Mutations in a minibinder against Cutibacterium acnes N-acetylmuramic acid 6-phosphate etherase

A methionine on a largely nonpolar helix lies at the heart of the site studied here, on the SIS domain of N-acetylmuramic acid 6-phosphate etherase from Cutibacterium acnes. None of the binders was made or assayed, and all structures and binding effects are predictions.

Target sequence: AVKGLSAGGRLIYAGAGTSGRLGVLDAAECPPTFSTNPTMVVGLIAGGQQAMFQAVEGAEDDADRGAEELNVLQPGPHDVVVGLAASGRTPWVVGVVRAAKRAGAVTASVCCNHRAVISSEVDLPVEIDAGPEVLTGSTRLKAGTVQKLVLNMISTATMVGLGK

Starting minibinder, 69 residues: ALKSALSTVKELVGGDSNPALNEIFKMWEKEIDKFEKSGGDSAEDLEKLRRKMVRKSKEIVKKYRKSRA

Predicted structure:
């Protein structure tokens, strides 16, 4: 990511639902935290801006839409695209990472499952098992916190590597 | 699990010999090791770890901004 962004690339997060909201939040936090250009870290969410405030029914099931939305950004070899899917199977996110790989971007994924579908689609998969001790609503909290931690690591390390 | 995630993050970010970044990676590795050895696994424990890592990372960045000036 450091080399790509130094050459004018971007760090692009893409996810659906809560995962998508976490990506958009991390991207929004980078300019004020690191005094960076707001276009260096980009967040995409299934269903677009509307999905930040309310569920957009069916959006996460549309892989072709994910590919189209990424392609609007005209991804290239300097970009890094991170697919965020707690389940590891979200079709919209799979569509995004497939399109990113076709464009020559470096691809990664963050999910909370093992042997996830999306992990076979990216260059650098991250799988963090939420564990069997989380049996109910706390699974959502733990999975969200784990994703946020990994995203913070990626964005912080990238920005520090750029000298910010 | 978190140790392997850190290893992947290092690979994704790319390894220039930036001293601030190297210090942050070492700090993150130490904090993750302590977390996993302590047996913490709740959402609250994870959030504490995340906040500590963010705080210490900011301290390291601030340290190196001073040295660069």
């Amino acid at each position: 990511a450091v080399k790509g962004l130094s050459a004018g690339g971007r760090l692009i997060y893409a996810g659906a639902g809560t995962s998508g909201r976490l990506g958009v939040l991390d991207a929004a936090e980078c300019p004020p935290t690191f005094s960076t250009n707001p276009t260096m870290v980009v967040g995409l969410i299934a269903g677009g801006q509307q999905a930040m405030f309310q569920a957009v029914e069916g959006a996460e099931d549309d892989a072709d839409r994910g590919a189209e939305e990424l392609n609007v950004l005209q991804p290239g070899p300097h970009d890094v695209v991170v697919g965020l899917a707690a389940s590891g199977r979200t079709p919209w996110v799979v569509g995004v990472v497939r399109a990113a790989k076709r464009a020559g971007a470096v691809t990664a994924s963050v999910c909370c499952n093992h042997r996830a579908v999306i992990s076979s689609e990216v260059d650098l998969p991250v799988e963090i098992d939420a564990g069997p001790e989380v049996l109910t609503g706390s699974t959502r909290l733990k999975a969200g916190t784990v994703q946020k931690l990994v995203l913070n690591m990626i964005s912080t390390a990238t920005m520090v590597g750029l000298g910010k | 699990a978190l140790k392997s995630a850190l290893s992947t993050v290092k690979e994704l970010v790319g390894g220039d010999s930036n001293p601030a970044l190297n210090e942050i990676f070492k700090m993150w590795e130490k904090e993750i090791d302590k977390f996993e050895k302590s047996g913490g696994d709740s959402a609250e424990d994870l959030e504490k770890l995340r906040r500590k890592m963010v705080r210490k990372s900011k301290e390291i960045v601030k340290k190196y901004r001073k040295s660069r000036a």

The binder's first helix lay against target strand residues including Leu124 and Ile128, and its second covered target Met153 to Val160. The third ran along the target from Leu141 to Met153 and reached the terminal Lys164. Each variant was built on the best design so far, called the template.

E47D with V61I left the ranking about the same, and the template was kept. In the third helix, Asp47 only grazed target Thr145, as glutamate had. Ile61 reached target Val160 more fully than valine, without evident benefit in this pairing.

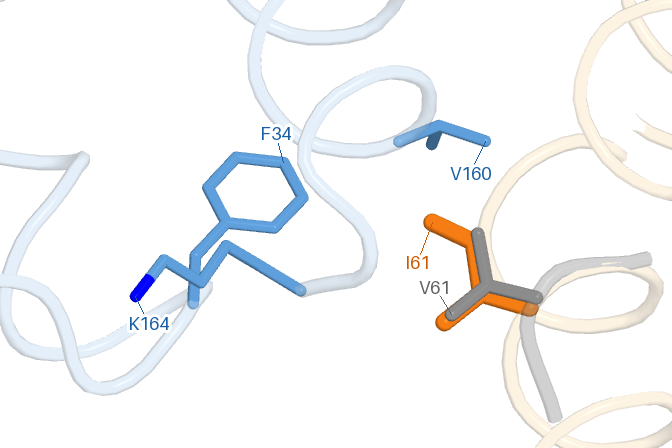
V61I, with the old side chain in gray, the new one in orange, and target Phe34, Val160 and Lys164 in blue. Dashes in these pictures mark polar contacts in a single prediction; only those that persist from model to model count as bonds in the text.

N18W, R65Y and R68L together made a poorer predicted binder. Loop residue Asn18 and third-helix Arg68 had hydrogen-bonded to the backbone of target Val160 and Gly163, respectively, and their replacements did not, although Tyr65 kept the bond to target Lys164. The lost polar contacts may explain the decline.

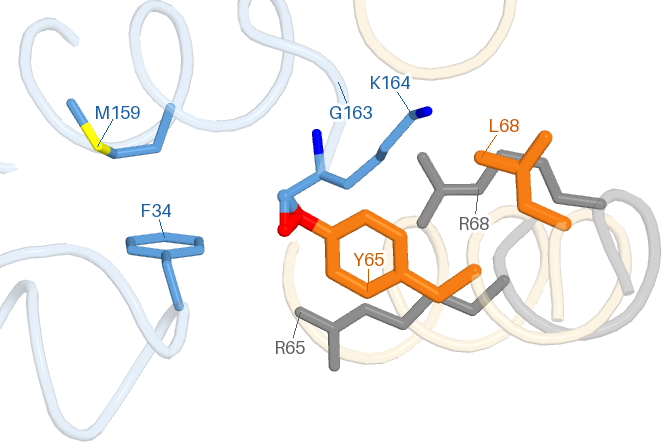
R65Y and R68L near target Phe34, Met159, Gly163 and Lys164.

The variant carrying T8F, V9L, E11Y and R50H ranked worse. Phe8 reached more nonpolar target surface than threonine, but binder Val13 lost a backbone hydrogen bond to target Ala1, suggesting that the added bulk displaced the first helix. In the third helix, His50 also lacked arginine's hydrogen bond to target Asn152.

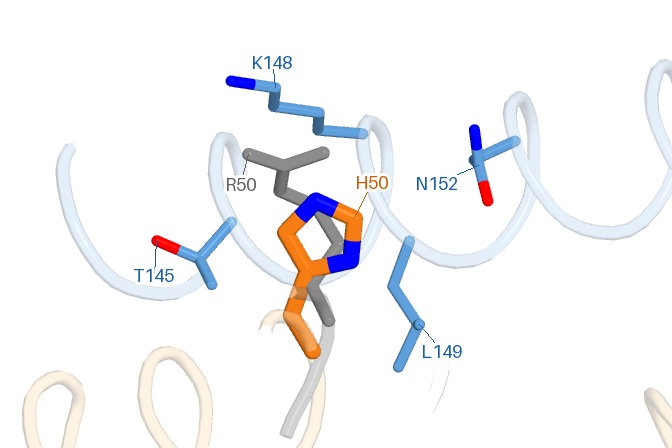
R50H beside target Thr145, Lys148, Leu149 and Asn152.

A1S with L46I was predicted to strengthen binding, and this variant became the template. Ser1, at the binder's tip, only brushed target Glu127 and Ile128. Ile46 in the third helix met target Lys142, Thr145 and Val146, just as leucine had. Its different branching may fit better, but the contacts did not explain the gain.

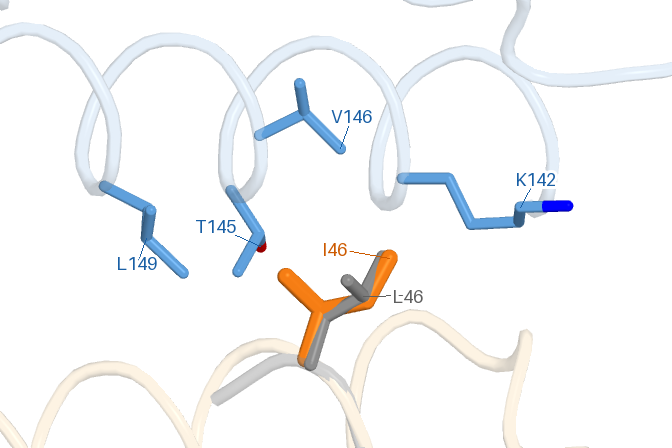
L46I among target Lys142, Thr145, Val146 and Leu149.

The pair W28I and S42Q was expected to hurt binding. The broad ring of second-helix Trp28 had spanned target Met153, Thr156 and Ala157, whereas isoleucine reached only Met153. Binder loop position 42 stayed peripheral, so lost coverage of the target helix seemed the likelier cause.

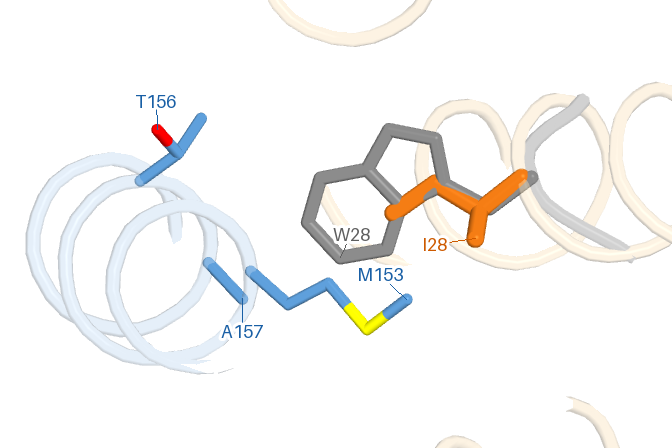
W28I opposite target Met153, Thr156 and Ala157.

S42D and R50I brought no clear change in predicted binding and were not kept. Asp42 had no stable target partner. Ile50 gave up the hydrogen bond to target Asn152 but removed a positive charge beside target Lys148, which formed a salt bridge with binder Glu47. These effects may have cancelled.

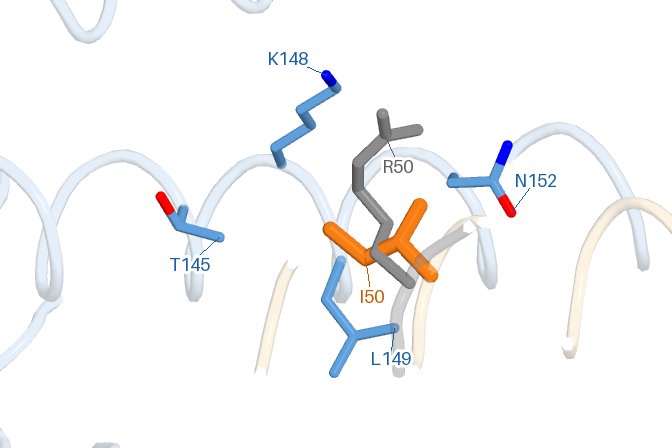
R50I beside target Thr145, Lys148, Leu149 and Asn152.

With S1N, I24M, A43W and M53F, the design ranked slightly worse. Second-helix Met24 added contacts with target Thr156 and Ala157, while Asn1 and the larger third-helix rings, Trp43 and Phe53, found no new partners. Binder Arg65 lost its hydrogen bond to target Lys164, a possible cost that could not be traced to any one mutation.

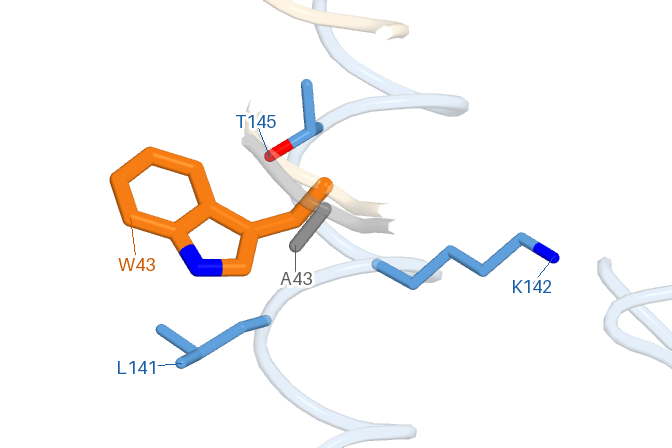
A43W next to target Leu141, Lys142 and Thr145.

E59A with R68N was about neutral in the ranking, leaving the template in place. Both lay in the third helix, where position 59 had no lasting target contact and Arg68 by now only skimmed target Gly163. There was apparently little to lose.

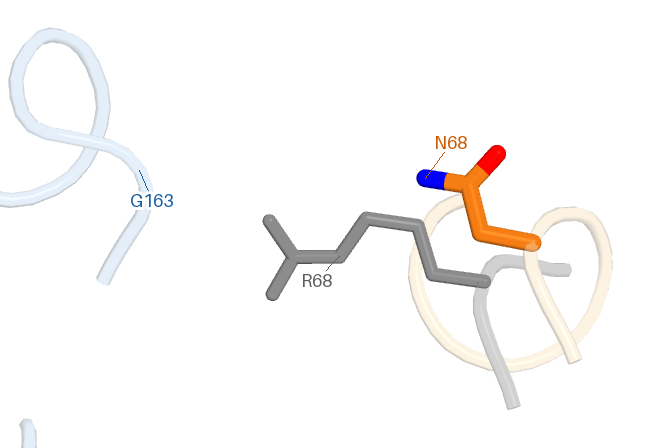
R68N near target Gly163.

F25Y, G40A and V54N gave a slightly better predicted binder and were carried forward. Second-helix Tyr25 rested on target Ala157 as phenylalanine had, and loop residue Ala40 stayed off the interface. In the third helix, Asn54 hydrogen-bonded to target Asn152, which valine had scarcely reached. Pairing the two amides plausibly helped, although it was not tried alone.

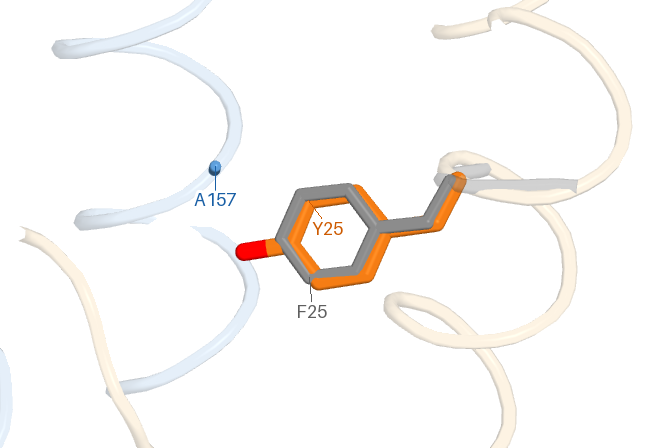
F25Y beside target Ala157.

The ranking hardly moved with S7E, T8I and K48R, which were not retained. First-helix Ile8 covered target Leu124 and Val126 like the similarly branched threonine, while binder positions 7 and 48 remained outside the interface.

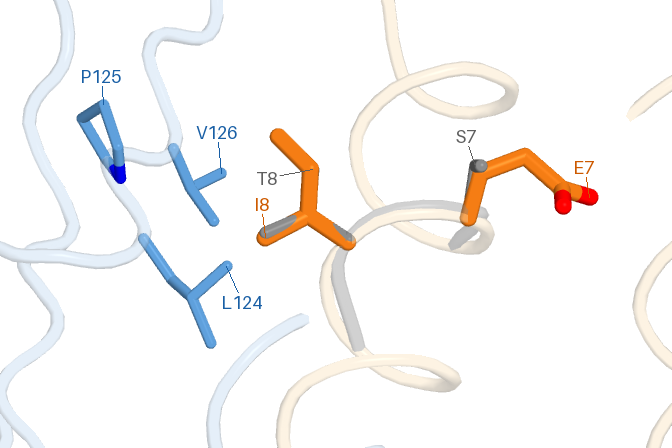
T8I and S7E with target Leu124, Pro125 and Val126.

E11Q, E47D, K52R and K56R were expected neither to help nor to hurt overall, so the template stood. First-helix Gln11 preserved the contact with target Leu124, and Asp47 settled against target Thr145. The two arginines conserved the third helix's charge without engaging the target.

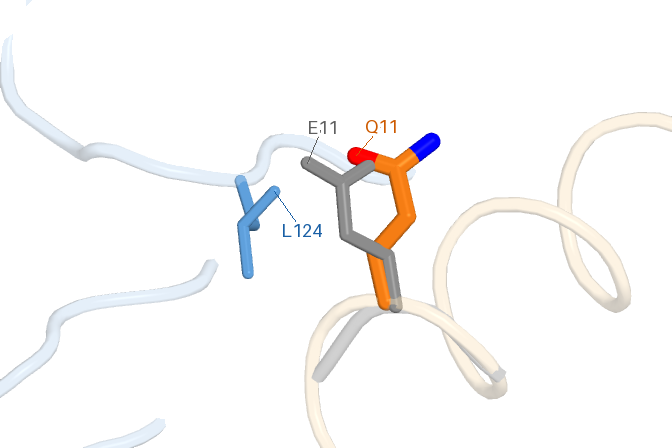
E11Q beside target Leu124.

The combination of E11R, K37R, V61I and K66R ranked slightly better and became the template. Arg11 still lay on target Leu124, and Arg37 and Arg66 had no stable target partners. Ile61 turned a glancing contact with target Val160 into nonpolar packing. That may have contributed, but V61I had brought no gain alongside E47D, so the cause remained uncertain.

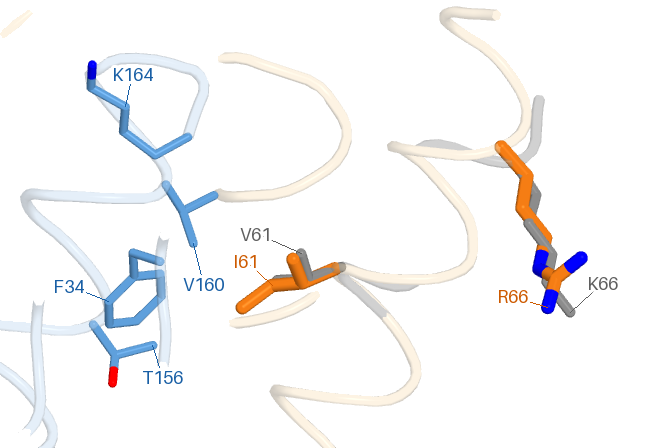
V61I and K66R with target Phe34, Thr156, Val160 and Lys164.

S1G, R11E, K34E and E47D left predicted binding essentially unchanged and were set aside. Gly1 remained marginal, second-helix Glu34 was off the interface, and Asp47 met target Thr145, while binder Asp41 lost its salt bridge to target Lys142. Glu11 lay on target Leu124 as arginine had, suggesting that this contact did not depend on charge.

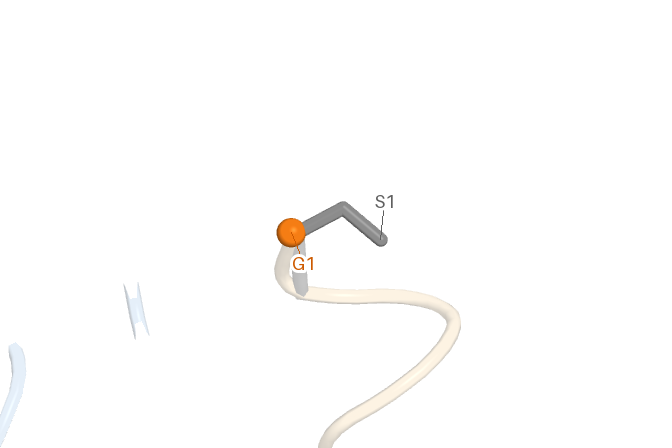
S1G, with no target residue close enough to be drawn.

W28L, I46D and R65M were predicted to weaken binding greatly. Leu28 kept only target Met153, repeating the loss seen with isoleucine, and Met65 could not reproduce arginine's hydrogen bond to target Lys164. Asp46 gained a salt bridge with target Lys142 but lost target Val146. A carboxylate is probably costly in this partly nonpolar spot, though the three effects could not be separated.

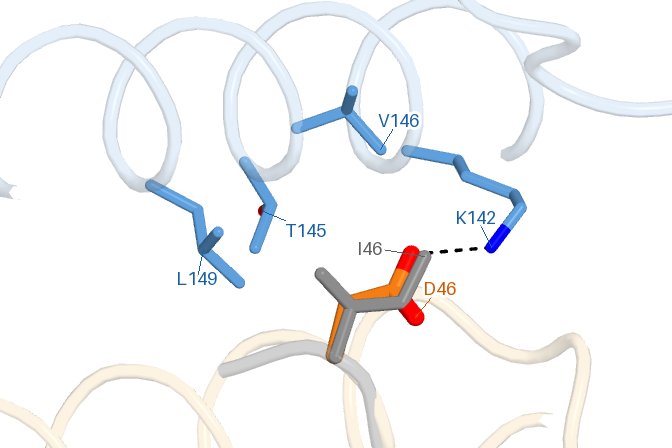
I46D among target Lys142, Thr145, Val146 and Leu149.

D16H with K58M was expected to help slightly, and both entered the template. Binder loop position 16 did not engage the target before or after. Third-helix Met58 leaned on target Thr33, where lysine had made no lasting contact, so an uncharged, flexible side chain may have usefully extended the interface.

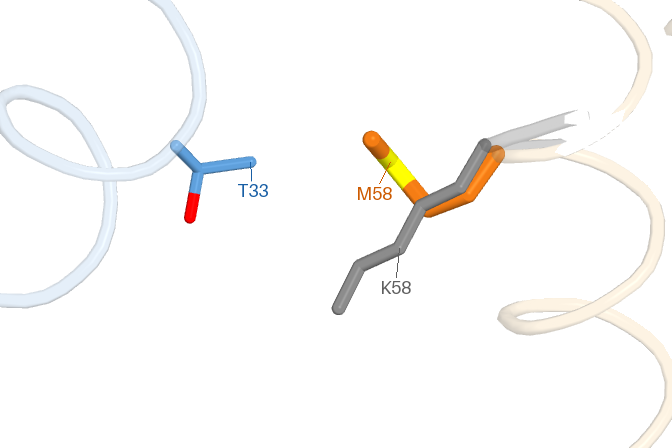
K58M beside target Thr33.

K34A with E47D ranked about level with the template and was not adopted. Ala34 stayed clear of the target, and Asp47 again sat more firmly on target Thr145 than glutamate, with no apparent net gain.

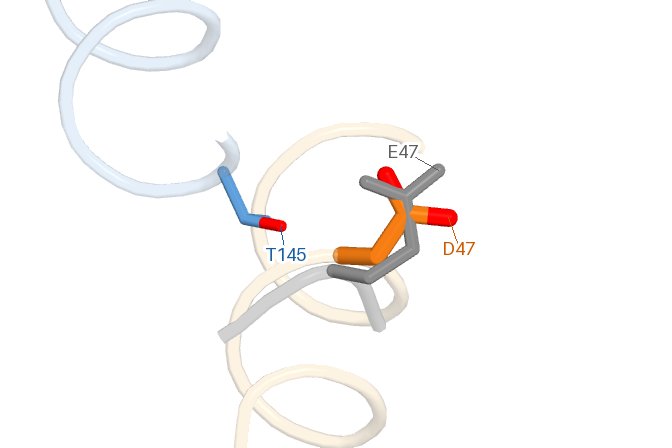
E47D beside target Thr145.

K26A and E44R made no appreciable difference to predicted binding and were not kept. Neither position, in the second and third helices respectively, held a steady target contact before or after mutation.

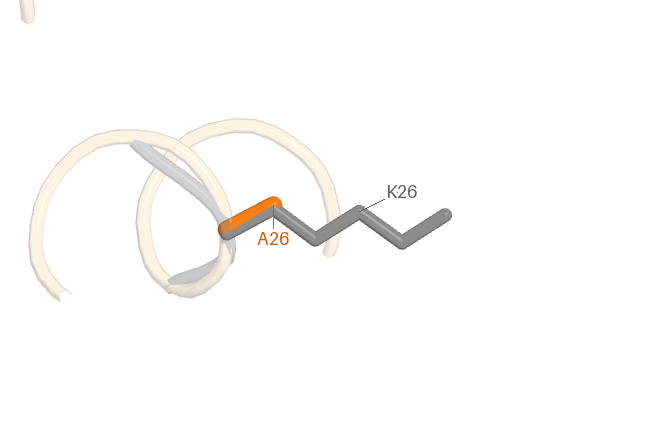
K26A, with no target residue near enough to be shown.

The best design overall carried A1S, E11R, D16H, F25Y, K37R, G40A, L46I, V54N, K58M, V61I and K66R. It ranked far better than the starting design, and its interface was predicted with moderate confidence.

Final sequence: SLKSALSTVKRLVGGHSNPALNEIYKMWEKEIDKFERSGADSAEDIEKLRRKMNRKSMEIIKKYRRSRA

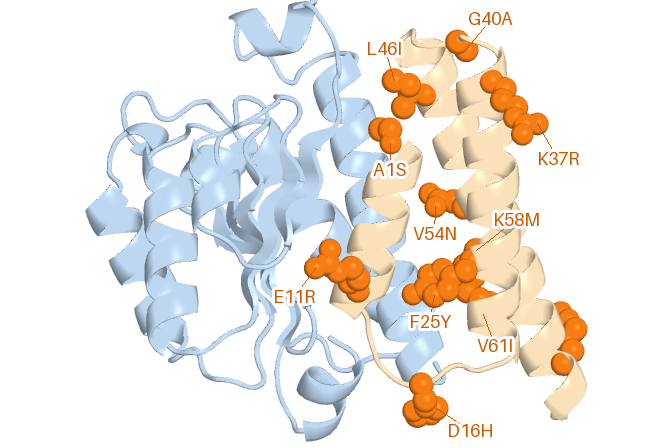
The final complex, with the target in pale blue, the binder in pale orange, and side chains that differ from the start as orange spheres.

Against this target, the predictions favored broad nonpolar coverage edged with hydrogen bonds. Binder Val9, Leu12, Val13, Leu21, Ile24 and Met53 covered the target's nonpolar helix and neighboring strands, with Leu12 and Val13 also bonding to the backbone at the start of the target chain. The preferred binder had a large aromatic residue, Trp28, across target Met153, Thr156 and Ala157, and a branched nonpolar one, Ile46, against target Val146. Smaller gains accompanied an amide at binder position 54 facing target Asn152, and nonpolar side chains at 58 and 61 facing target Thr33 and Val160, although each arrived with other mutations.

The predictions also favored keeping hydrogen-bond donors at binder positions 18 and 65 for the backbone near the target's C-terminal end. They argued against a smaller side chain at binder position 28, a negative charge at 46 and added bulk across 8, 9 and 11, with the caution that each was judged only in combination.